# Fitting a small helical binder to a greasy patch ringed by charge

## The site and the starting binder

The target is a pyridoxal-dependent decarboxylase domain protein from Rhabditida, whose relatives use a vitamin B6-derived cofactor in amino acid chemistry. The binder is a 71-residue minibinder with three helices.

Target sequence: MEGYRKQINMLMDHAAYFTQRIKETEGYEMVVDSPEFLNICFWYIPSKLRKLDPAEKKARLEKIAPKNKAKMKERGTTMVGYQPDKQRPNFFRMIISNQAITREDLDFLIKEIVDIGESL

Starting binder sequence: QSISLKEVFMILLEALMAGASEEEARERFEYLLENYPGAFKTVTDEENPRELVQDFLDLAISIARREAAAQ

Computed backbone of the complex, before any changes:
Amino acid sequence: MEGYRKQINMLMDHAAYFTQRIKETEGYEMVVDSPEFLNICFWYIPSKLRKLDPAEKKARLEKIAPKNKAKMKERGTTMVGYQPDKQRPNFFRMIISNQAITREDLDFLIKEIVDIGESL
Amino acid sequence: QSISLKEVFMILLEALMAGASEEEARERFEYLLENYPGAFKTVTDEENPRELVQDFLDLAISIARREAAAQ
Repeated sequence: MEGYRKQINMLMDHAAYFTQRIKETEGYEMVVDSPEFLNICFWYIPSKLRKLDPAEKKARLEKIAPKNKAKMKERGTTMVGYQPDKQRPNFFRMIISNQAITREDLDFLIKEIVDIGESL
Repeated sequence: QSISLKEVFMILLEALMAGASEEEARERFEYLLENYPGAFKTVTDEENPRELVQDFLDLAISIARREAAAQ
């Protein structure tokens, strides 16, 4: 019985790590500043978009997460999703559910989102 | 009174550990979402709750199966 508590605690530790790394990395913004449990939601704002007027930035940003996810899937990275929202630009949704994930995997994911996002 | 997303997840996991079906766990999750929306801070849209339900349900099933195998 205690085994599943350890599994959950490990996932929570990874979620906290991922959240901190996202907050530390330029271009990312949290959808919810203090994510709850294992549900981490964020935008990556490519540098090209950051100086656009708000309406154009919103229209462009809405397409970033879906396009980013599609390219990551082509590379074999399938652990991140995106979420449609009628009031906010589409954002990335990461649920820290893979029990085998490492901090190195999370760091790789963060970098991959940046690299792909900058190419869009 | 509020309930946290972790508490919702634990309710689902405990039900599965006690023998509830996937559909029963989903129905329970949707009930909690409807009655305790504060537990889902990032979710205000009907489309979002359904994807979130599936992801957490899959996680709870994975843990329940792993616990059964360790017996």

The site poses a mixed problem. A target helix offers Tyr4, Ile8, Leu11 and Met12, and the neighboring loop and strands add Phe37, Leu38 and Ile95. Around this greasy surface lie Glu36, Asp85, Lys86, Arg88 and Arg93, which carry charge, and Asn39 and Gln83, which are polar. A binder has to cover the first group without leaving the second unsatisfied.

The starting binder was modelled with helices 1 and 3 against the site and the loop before helix 3 near its charged edge. The structures and the changes in binding described here are computed, best read as reasonable guesses and not as measurements.

## Where helix 3 begins, and along its length

The first variant combined R28K and N48G. Arg28, on helix 2, had no steady contact with the target, while Asn48, at the start of helix 3, lightly touched the target's Gln83 and Pro84. Together, the substitutions were predicted to strengthen binding to the target. Gly48 kept only the light contact with Gln83. Elsewhere, the binder's Ile63 gained contact with Ile8, and Arg66 gained a hydrogen bond to Gln7 as Glu67 lost one. Those shifts may have helped, but the contacts don't show which substitution mattered. Both were carried forward.

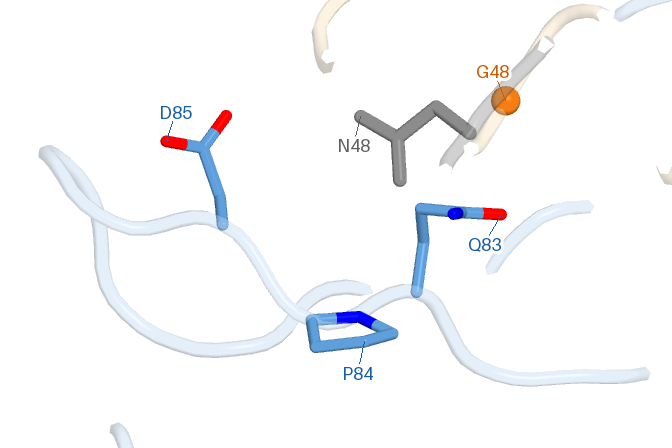
N48G in close-up, with the old side chain in gray, the new one in orange and the target's Gln83, Pro84 and Asp85 in blue. Dashes in these pictures mark polar contacts in a single prediction; the discussion ignores those that don't recur across predictions.

The next variant carried E47V, G48R, F56A and I63M, all on helix 3. Glu47 had no steady contact and Gly48 only grazed Gln83. Phe56 lay against the target's Phe37, Leu38 and Ile95, and Ile63 against Tyr4 and Ile8. The four-substitution variant was thought to leave this binder less able to bind the target. The model could not place it with confidence, so its new contacts are unknown. Losing the aromatic bulk of Phe56 from a greasy patch is one plausible cause, though nothing here separates it from the other three. The parent sequence stayed as it was.

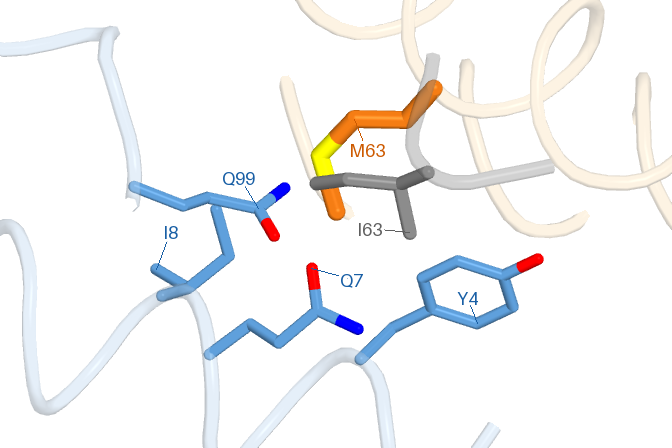
I63M in close-up, with the target's Tyr4, Gln7, Ile8 and Gln99.

## The greasy face of helix 1

Attention moved to L5F, F9L, A39W and L52F. On helix 1, Leu5 covered the target's Glu36 and Phe37, and Phe9 covered Ile8 and Phe37. Ala39, in the loop, lightly touched Glu36, while Leu52, on helix 3, made slight contact with Asn39, Arg93 and Ile95. With all four in place, the binder appeared to underperform the parent sequence by a wide margin, in a prediction that gave no dependable view of the new interface. Changing side-chain size at four places may have upset the fit, but no single substitution can be blamed. None was kept.

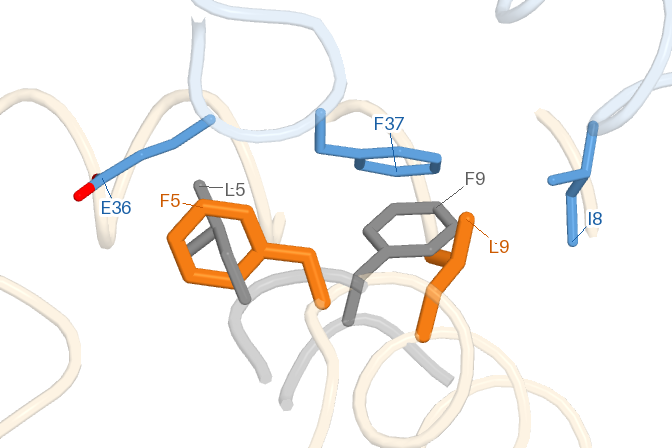
L5F and F9L in close-up, with the target's Ile8, Glu36 and Phe37.

A second helix 1 variant paired L5I with M17L. Leu5 again covered Glu36 and Phe37, and Met17 rested on the target's Tyr4. Taken alone, this variant may well bind the target as tightly as the parent sequence. Ile5 and Leu17 were predicted to keep every contact of the residues they replaced. All four side chains are hydrophobic and similar in size, which probably explains the tolerance. With no predicted gain, the parent sequence was retained.

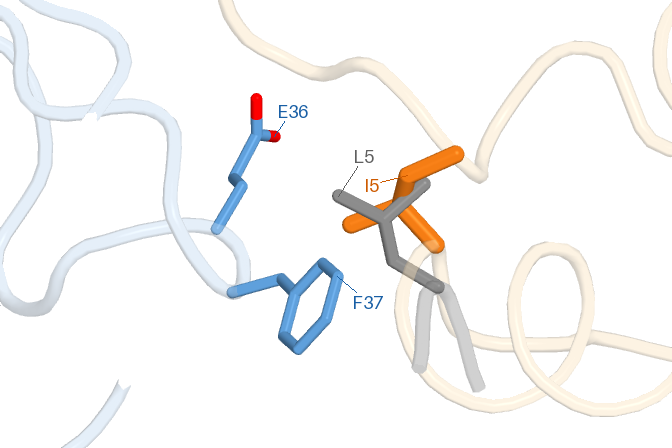
L5I in close-up, with the target's Glu36 and Phe37.

## Helix 3 beside Tyr4 and Gln83

I63S was tested by itself. In the parent sequence, Ile63 nestled against the target's Tyr4 and Ile8. Relative to the parent sequence, I63S greatly weakened the predicted association with the target. No trustworthy arrangement emerged for Ser63. Serine is small and polar, so it probably could not replace the hydrophobic cover that isoleucine gave these two residues. Because this was a lone substitution, the predicted loss belongs to position 63. The parent sequence kept Ile63.

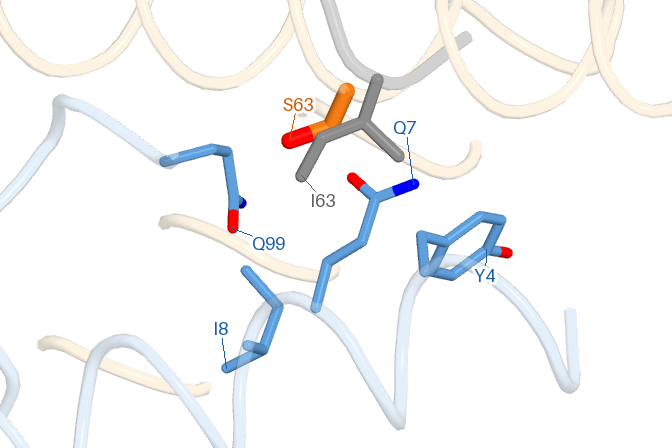
I63S in close-up, with the target's Tyr4, Gln7, Ile8 and Gln99.

Consider E47T, another lone substitution, at a position where glutamate had no steady contact with the target. Relative to the parent sequence, the predicted affinity of this binder was neither raised nor lowered. Thr47 brushed Gln83, while Met17, far along the sequence on helix 1, no longer rested on Tyr4. A residue that contributes little contact can probably be exchanged at little cost. Glu47 remained in the parent sequence.

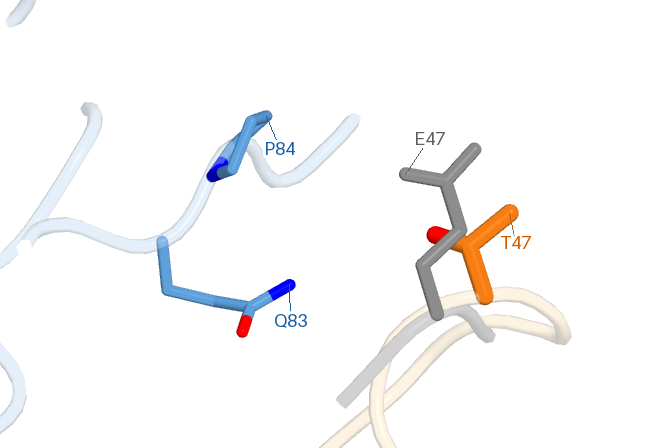
E47T in close-up, with the target's Gln83 and Pro84.

## Helices 1 and 3 around the target's aromatic residues

The following variant joined L5A, M10G, L59K and E67T. Leu5 covered Glu36 and Phe37; Met10 covered Tyr4 and Ile8; Leu59, on helix 3, met the target's Leu11, Ser97 and Gln99. Glu67's side chain hydrogen-bonded to the backbone of Tyr4 and also lay against that residue. The combination was predicted to weaken binding to the target severely, and its interface could not be modelled with confidence. Three hydrophobic side chains had been cut back or replaced by a charged one, a likely source of trouble, although the share of each is unknown. The parent sequence was unchanged.

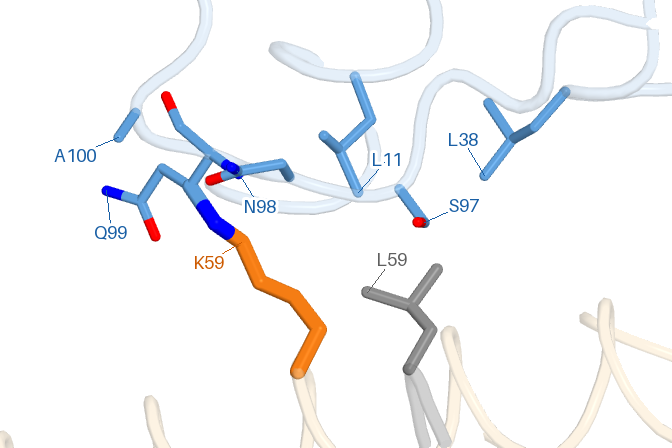
L59K in close-up, with the target's Leu11, Leu38, Ser97, Asn98, Gln99 and Ala100.

F9M followed on its own. Phe9 had been in contact with the target's Ile8 and Phe37. The F9M variant was thought to leave this binder just as able to bind the target. Met9 held on to Phe37 but not Ile8, which the binder's Leu13 now reached. Met10 also met the target's Arg5, and Glu14 formed a salt bridge with it. Methionine is still large and hydrophobic, and these new contacts may have offset the lost one. Phe9 stayed in the parent sequence.

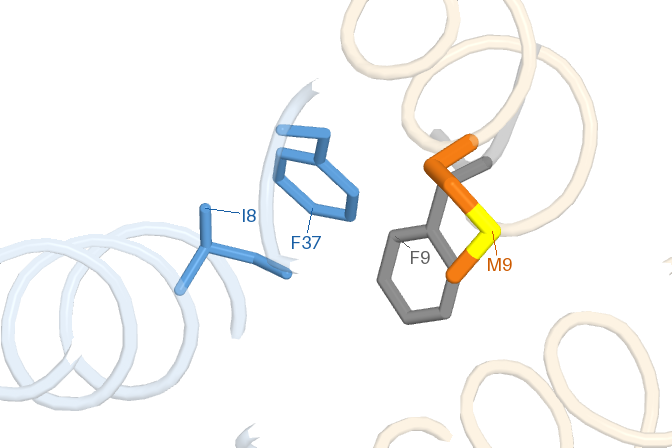
F9M in close-up, with the target's Ile8 and Phe37.

Next came L13Y with E47Y. Leu13 rested on the target's Tyr4, and Glu47 had no steady partner. With both tyrosines in place, the binder appeared to underperform the parent sequence. Tyr13 still met Tyr4, and Tyr47 found no steady contact. Ile63 and Arg66 gained contacts with Gln7 and Gln99, but Met10 lost Ile8, Met17 lost Tyr4 and Phe56 lost Leu38. The bulkier Tyr13 may have disturbed its greasy neighbors, though the pair was not separated. Neither substitution was adopted.

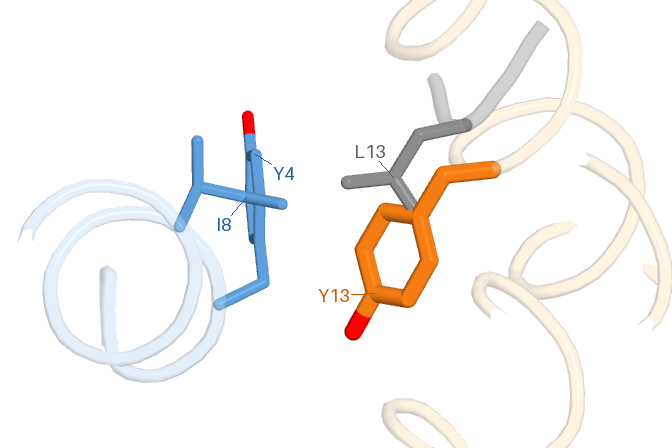
L13Y in close-up, with the target's Tyr4 and Ile8.

## The loop before helix 3

F40V was a single substitution in the loop, where Phe40 had no steady contact with the target. Taken alone, the F40V variant may well bind the target far more tightly than the parent sequence. Val40 lightly touched the target's Glu36 and Asn39, and Lys6 on helix 1 gained contact with Met12. The smaller side chain may suit the loop better, but such modest contacts don't account for so large a predicted gain. Val40 entered the parent sequence.

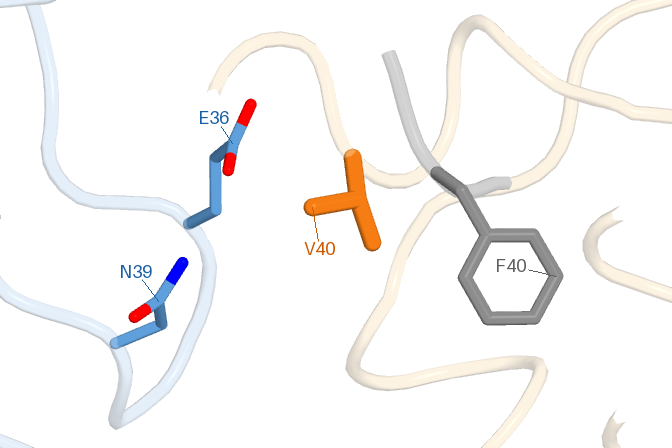
F40V in close-up, with the target's Glu36 and Asn39.

V43A and P49K were then tried together. Val43, in the loop, grazed the target's Arg88, and Pro49, near the start of helix 3, had no steady contact. Relative to the parent sequence, the pair strengthened the predicted association with the target. Ala43 grazed Arg93 instead, and Lys49 touched nothing steadily. The contacts do not explain the improvement, nor do they divide it between the two. Both substitutions were carried forward.

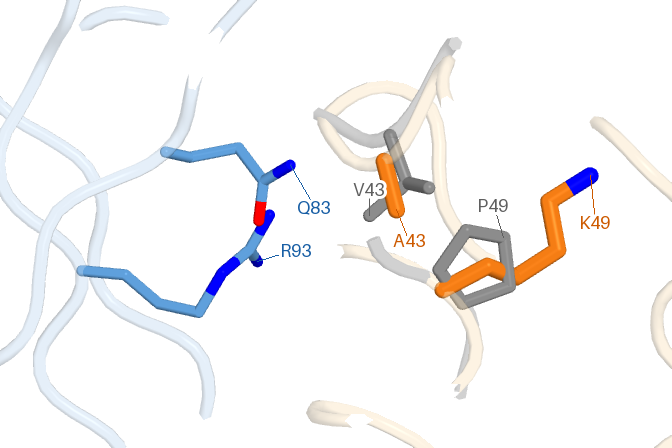
V43A and P49K in close-up, with the target's Gln83 and Arg93.

Consider A43V, which restored the earlier valine, combined with A64K on helix 3. Ala43 had its light contact with Arg93, and Ala64 had no steady one. Relative to the parent sequence, the predicted affinity was neither raised nor lowered. Val43 brushed Gln83, and Lys64 remained without a partner. Thr42 lost its hydrogen bonds to Arg93, while Glu51 gained a salt bridge with that same residue, perhaps a fair exchange. The result leaves it doubtful that alanine at 43 matters much. The parent sequence kept Ala43 and Ala64.

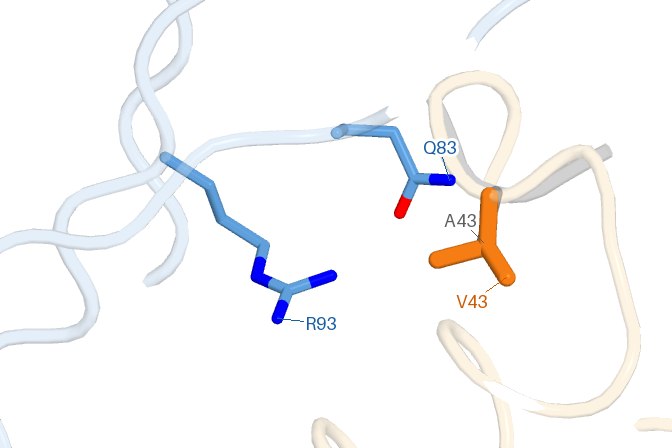
A43V in close-up, with the target's Gln83 and Arg93.

F9L returned, this time with K41H. Phe9 covered Ile8 and Phe37, and the backbone of Lys41 hydrogen-bonded to the target's Glu36 and Arg88. The pair was predicted to weaken binding to the target by a large measure. Yet Leu9 kept both contacts, and His41 kept the backbone bonds while adding a hydrogen bond and packing to Glu36. Losses appeared nearby: Leu5 left Glu36, Met10 left Ile8, and Thr42 lost a hydrogen bond to Arg93. These may contribute, but they hardly explain the size of the drop. Phe9 and Lys41 stayed.

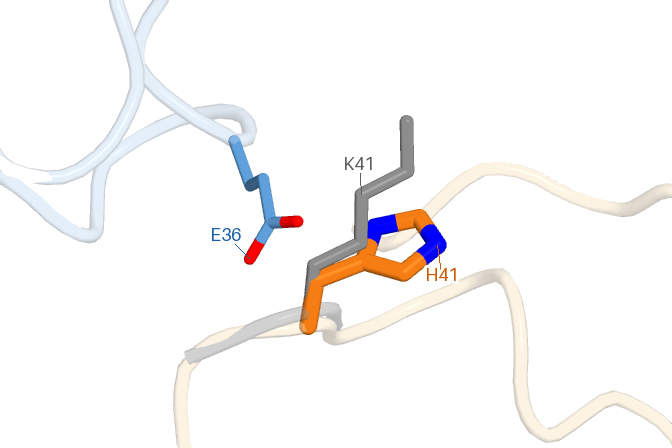
K41H in close-up, with the target's Glu36.

The next variant brought together D45T, D55A, S62Q and A68E. Asp45, in the loop, hydrogen-bonded to the target's Gln83, and Asp55, on helix 3, lay against Ile95. Ser62 and Ala68 had no steady contacts. The variant was thought to leave this binder better able to bind the target. Thr45 settled against Pro84 and Asp85, and neighboring Thr44 gained contact with Asp85 and a hydrogen bond to the backbone of Lys86. Ala55 and Gln62 made only light contacts, and Glu68 none. Removing a negative charge near Asp85 may have eased repulsion, though the four were never separated. All were carried forward.

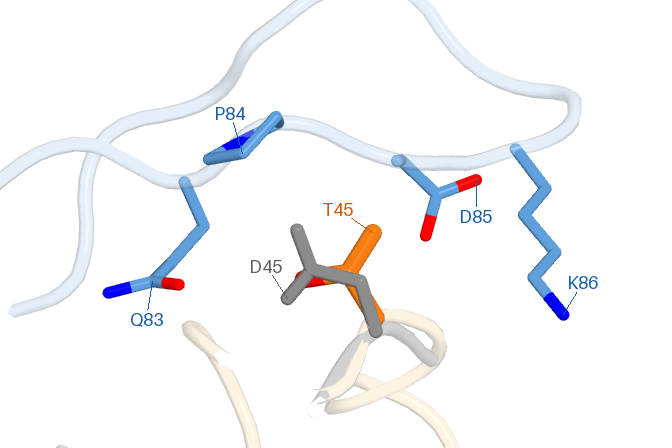
D45T in close-up, with the target's Gln83, Pro84, Asp85 and Lys86.

## Helix 1, the loop and helix 3 together

K6I, L13S, M17Q and L59I came as one set. Lys6 lay along the target's Met12 and Phe37, Leu13 and Met17 covered Tyr4, and Leu59 met Leu11 and Ser97. With the set in place, the binder appeared to underperform the parent sequence. Ile6 kept its contacts, and Ser13 stayed on Tyr4 with an added hydrogen bond. Gln17 only skimmed Met1 and Tyr4, Ile59 lost Leu11, and Ile63 lost Ile8. Thinner hydrophobic cover is a reasonable explanation, without singling out one substitution. The parent sequence was retained.

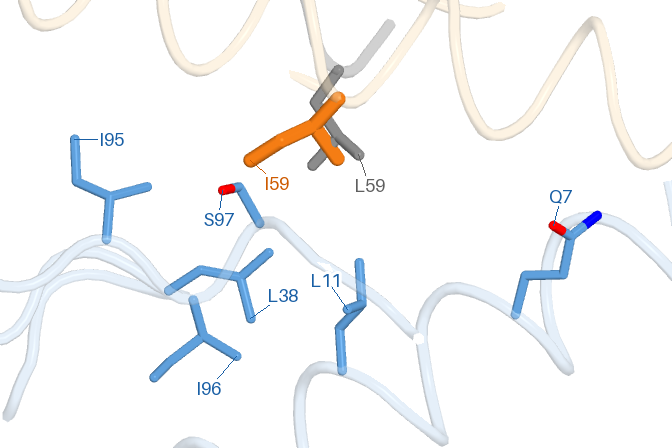
L59I in close-up, with the target's Gln7, Leu11, Leu38, Ile95, Ile96 and Ser97.

L59I appeared again, now beside K41Y. Leu59 still met Leu11 and Ser97, and Lys41's backbone held its hydrogen bonds to Glu36 and Arg88. Taken alone, this variant may well bind the target less tightly than the parent sequence. Tyr41 kept the backbone bonds and added contact with Val32. As before, Ile59 lost Leu11 and Ile63 lost Ile8, so a poorer hydrophobic fit may be involved, but K41Y could also have contributed. Neither change was kept.

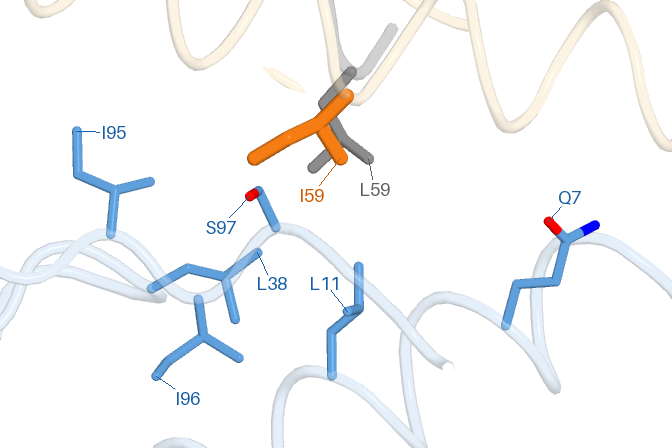
L59I, here tested with K41Y, in close-up with the target's Gln7, Leu11, Leu38, Ile95, Ile96 and Ser97.

F9W and F56K formed the last variant. Phe9 covered Ile8 and Phe37, and Phe56 covered Phe37, Leu38, Asn39 and Ile95. Relative to the parent sequence, the pair greatly weakened the predicted association with the target. Trp9 kept both contacts. Lys56 hydrogen-bonded to Asn39 and to the backbone of Phe37, but no longer covered Leu38 or Ile95. Putting a charged side chain in this greasy patch was probably costly, though the tryptophan may share the blame. The parent sequence stood.

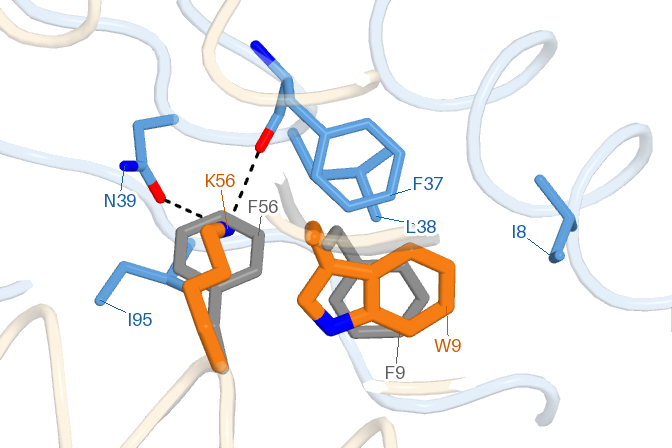
F56K and F9W in close-up, with the target's Ile8, Phe37, Leu38, Asn39 and Ile95.

## The final design

The best design was therefore the parent sequence containing R28K, N48G, F40V, V43A, P49K, D45T, D55A, S62Q and A68E. It was predicted to bind far better than the starting binder, with a confidently modelled interface.

Final binder sequence: QSISLKEVFMILLEALMAGASEEEAREKFEYLLENYPGAVKTATTEEGKRELVQAFLDLAIQIARREEAAQ

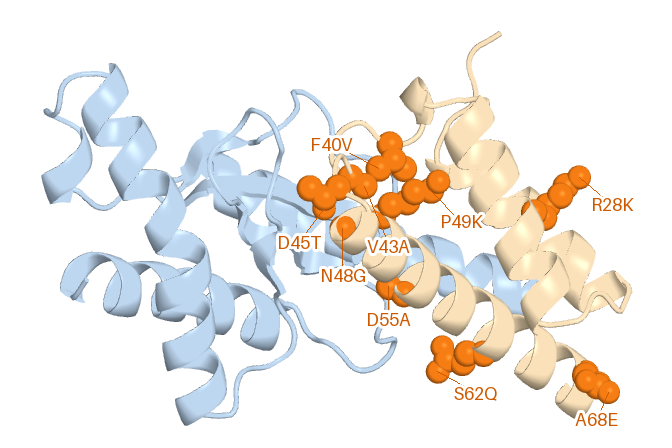
The whole final complex, with the target in pale blue, the binder in pale orange and the side chains that differ from the start as orange spheres.

## What this target wants from a binder

The predictions favor a continuous hydrophobic face from helices 1 and 3. Position 63 gives the clearest lesson: isoleucine suits Tyr4 and Ile8, and serine alone was predicted to be very costly. Phenylalanine at 56 and leucine at 59 are the favored choices beside Phe37, Leu38, Ile95 and Leu11. Their replacements appeared only in weaker combinations, so the individual costs remain uncertain.

On helix 1, position 9 accepts phenylalanine or methionine; leucine and tryptophan occurred only in much weaker combinations. Leucine or isoleucine seems suitable at 5, and methionine or leucine at 17. Leucine is the safest choice at 13.

In the loop, valine is strongly favored over phenylalanine at 40. Lysine at 41 is worth keeping, although its alternatives were never isolated. Threonines at 42, 44 and 45 suit the polar and charged edge, with the benefit at 45 still tied to its companion substitutions. On helix 3, Glu67 can hydrogen-bond to the target's backbone at Met1 and Tyr4, while position 47 appears tolerant of threonine.

The main things to avoid are polar or charged side chains facing the greasy patch, and changes in shape at several core positions at once. Retaining a contact is not enough: some variants kept most of theirs and were still predicted to bind much less well.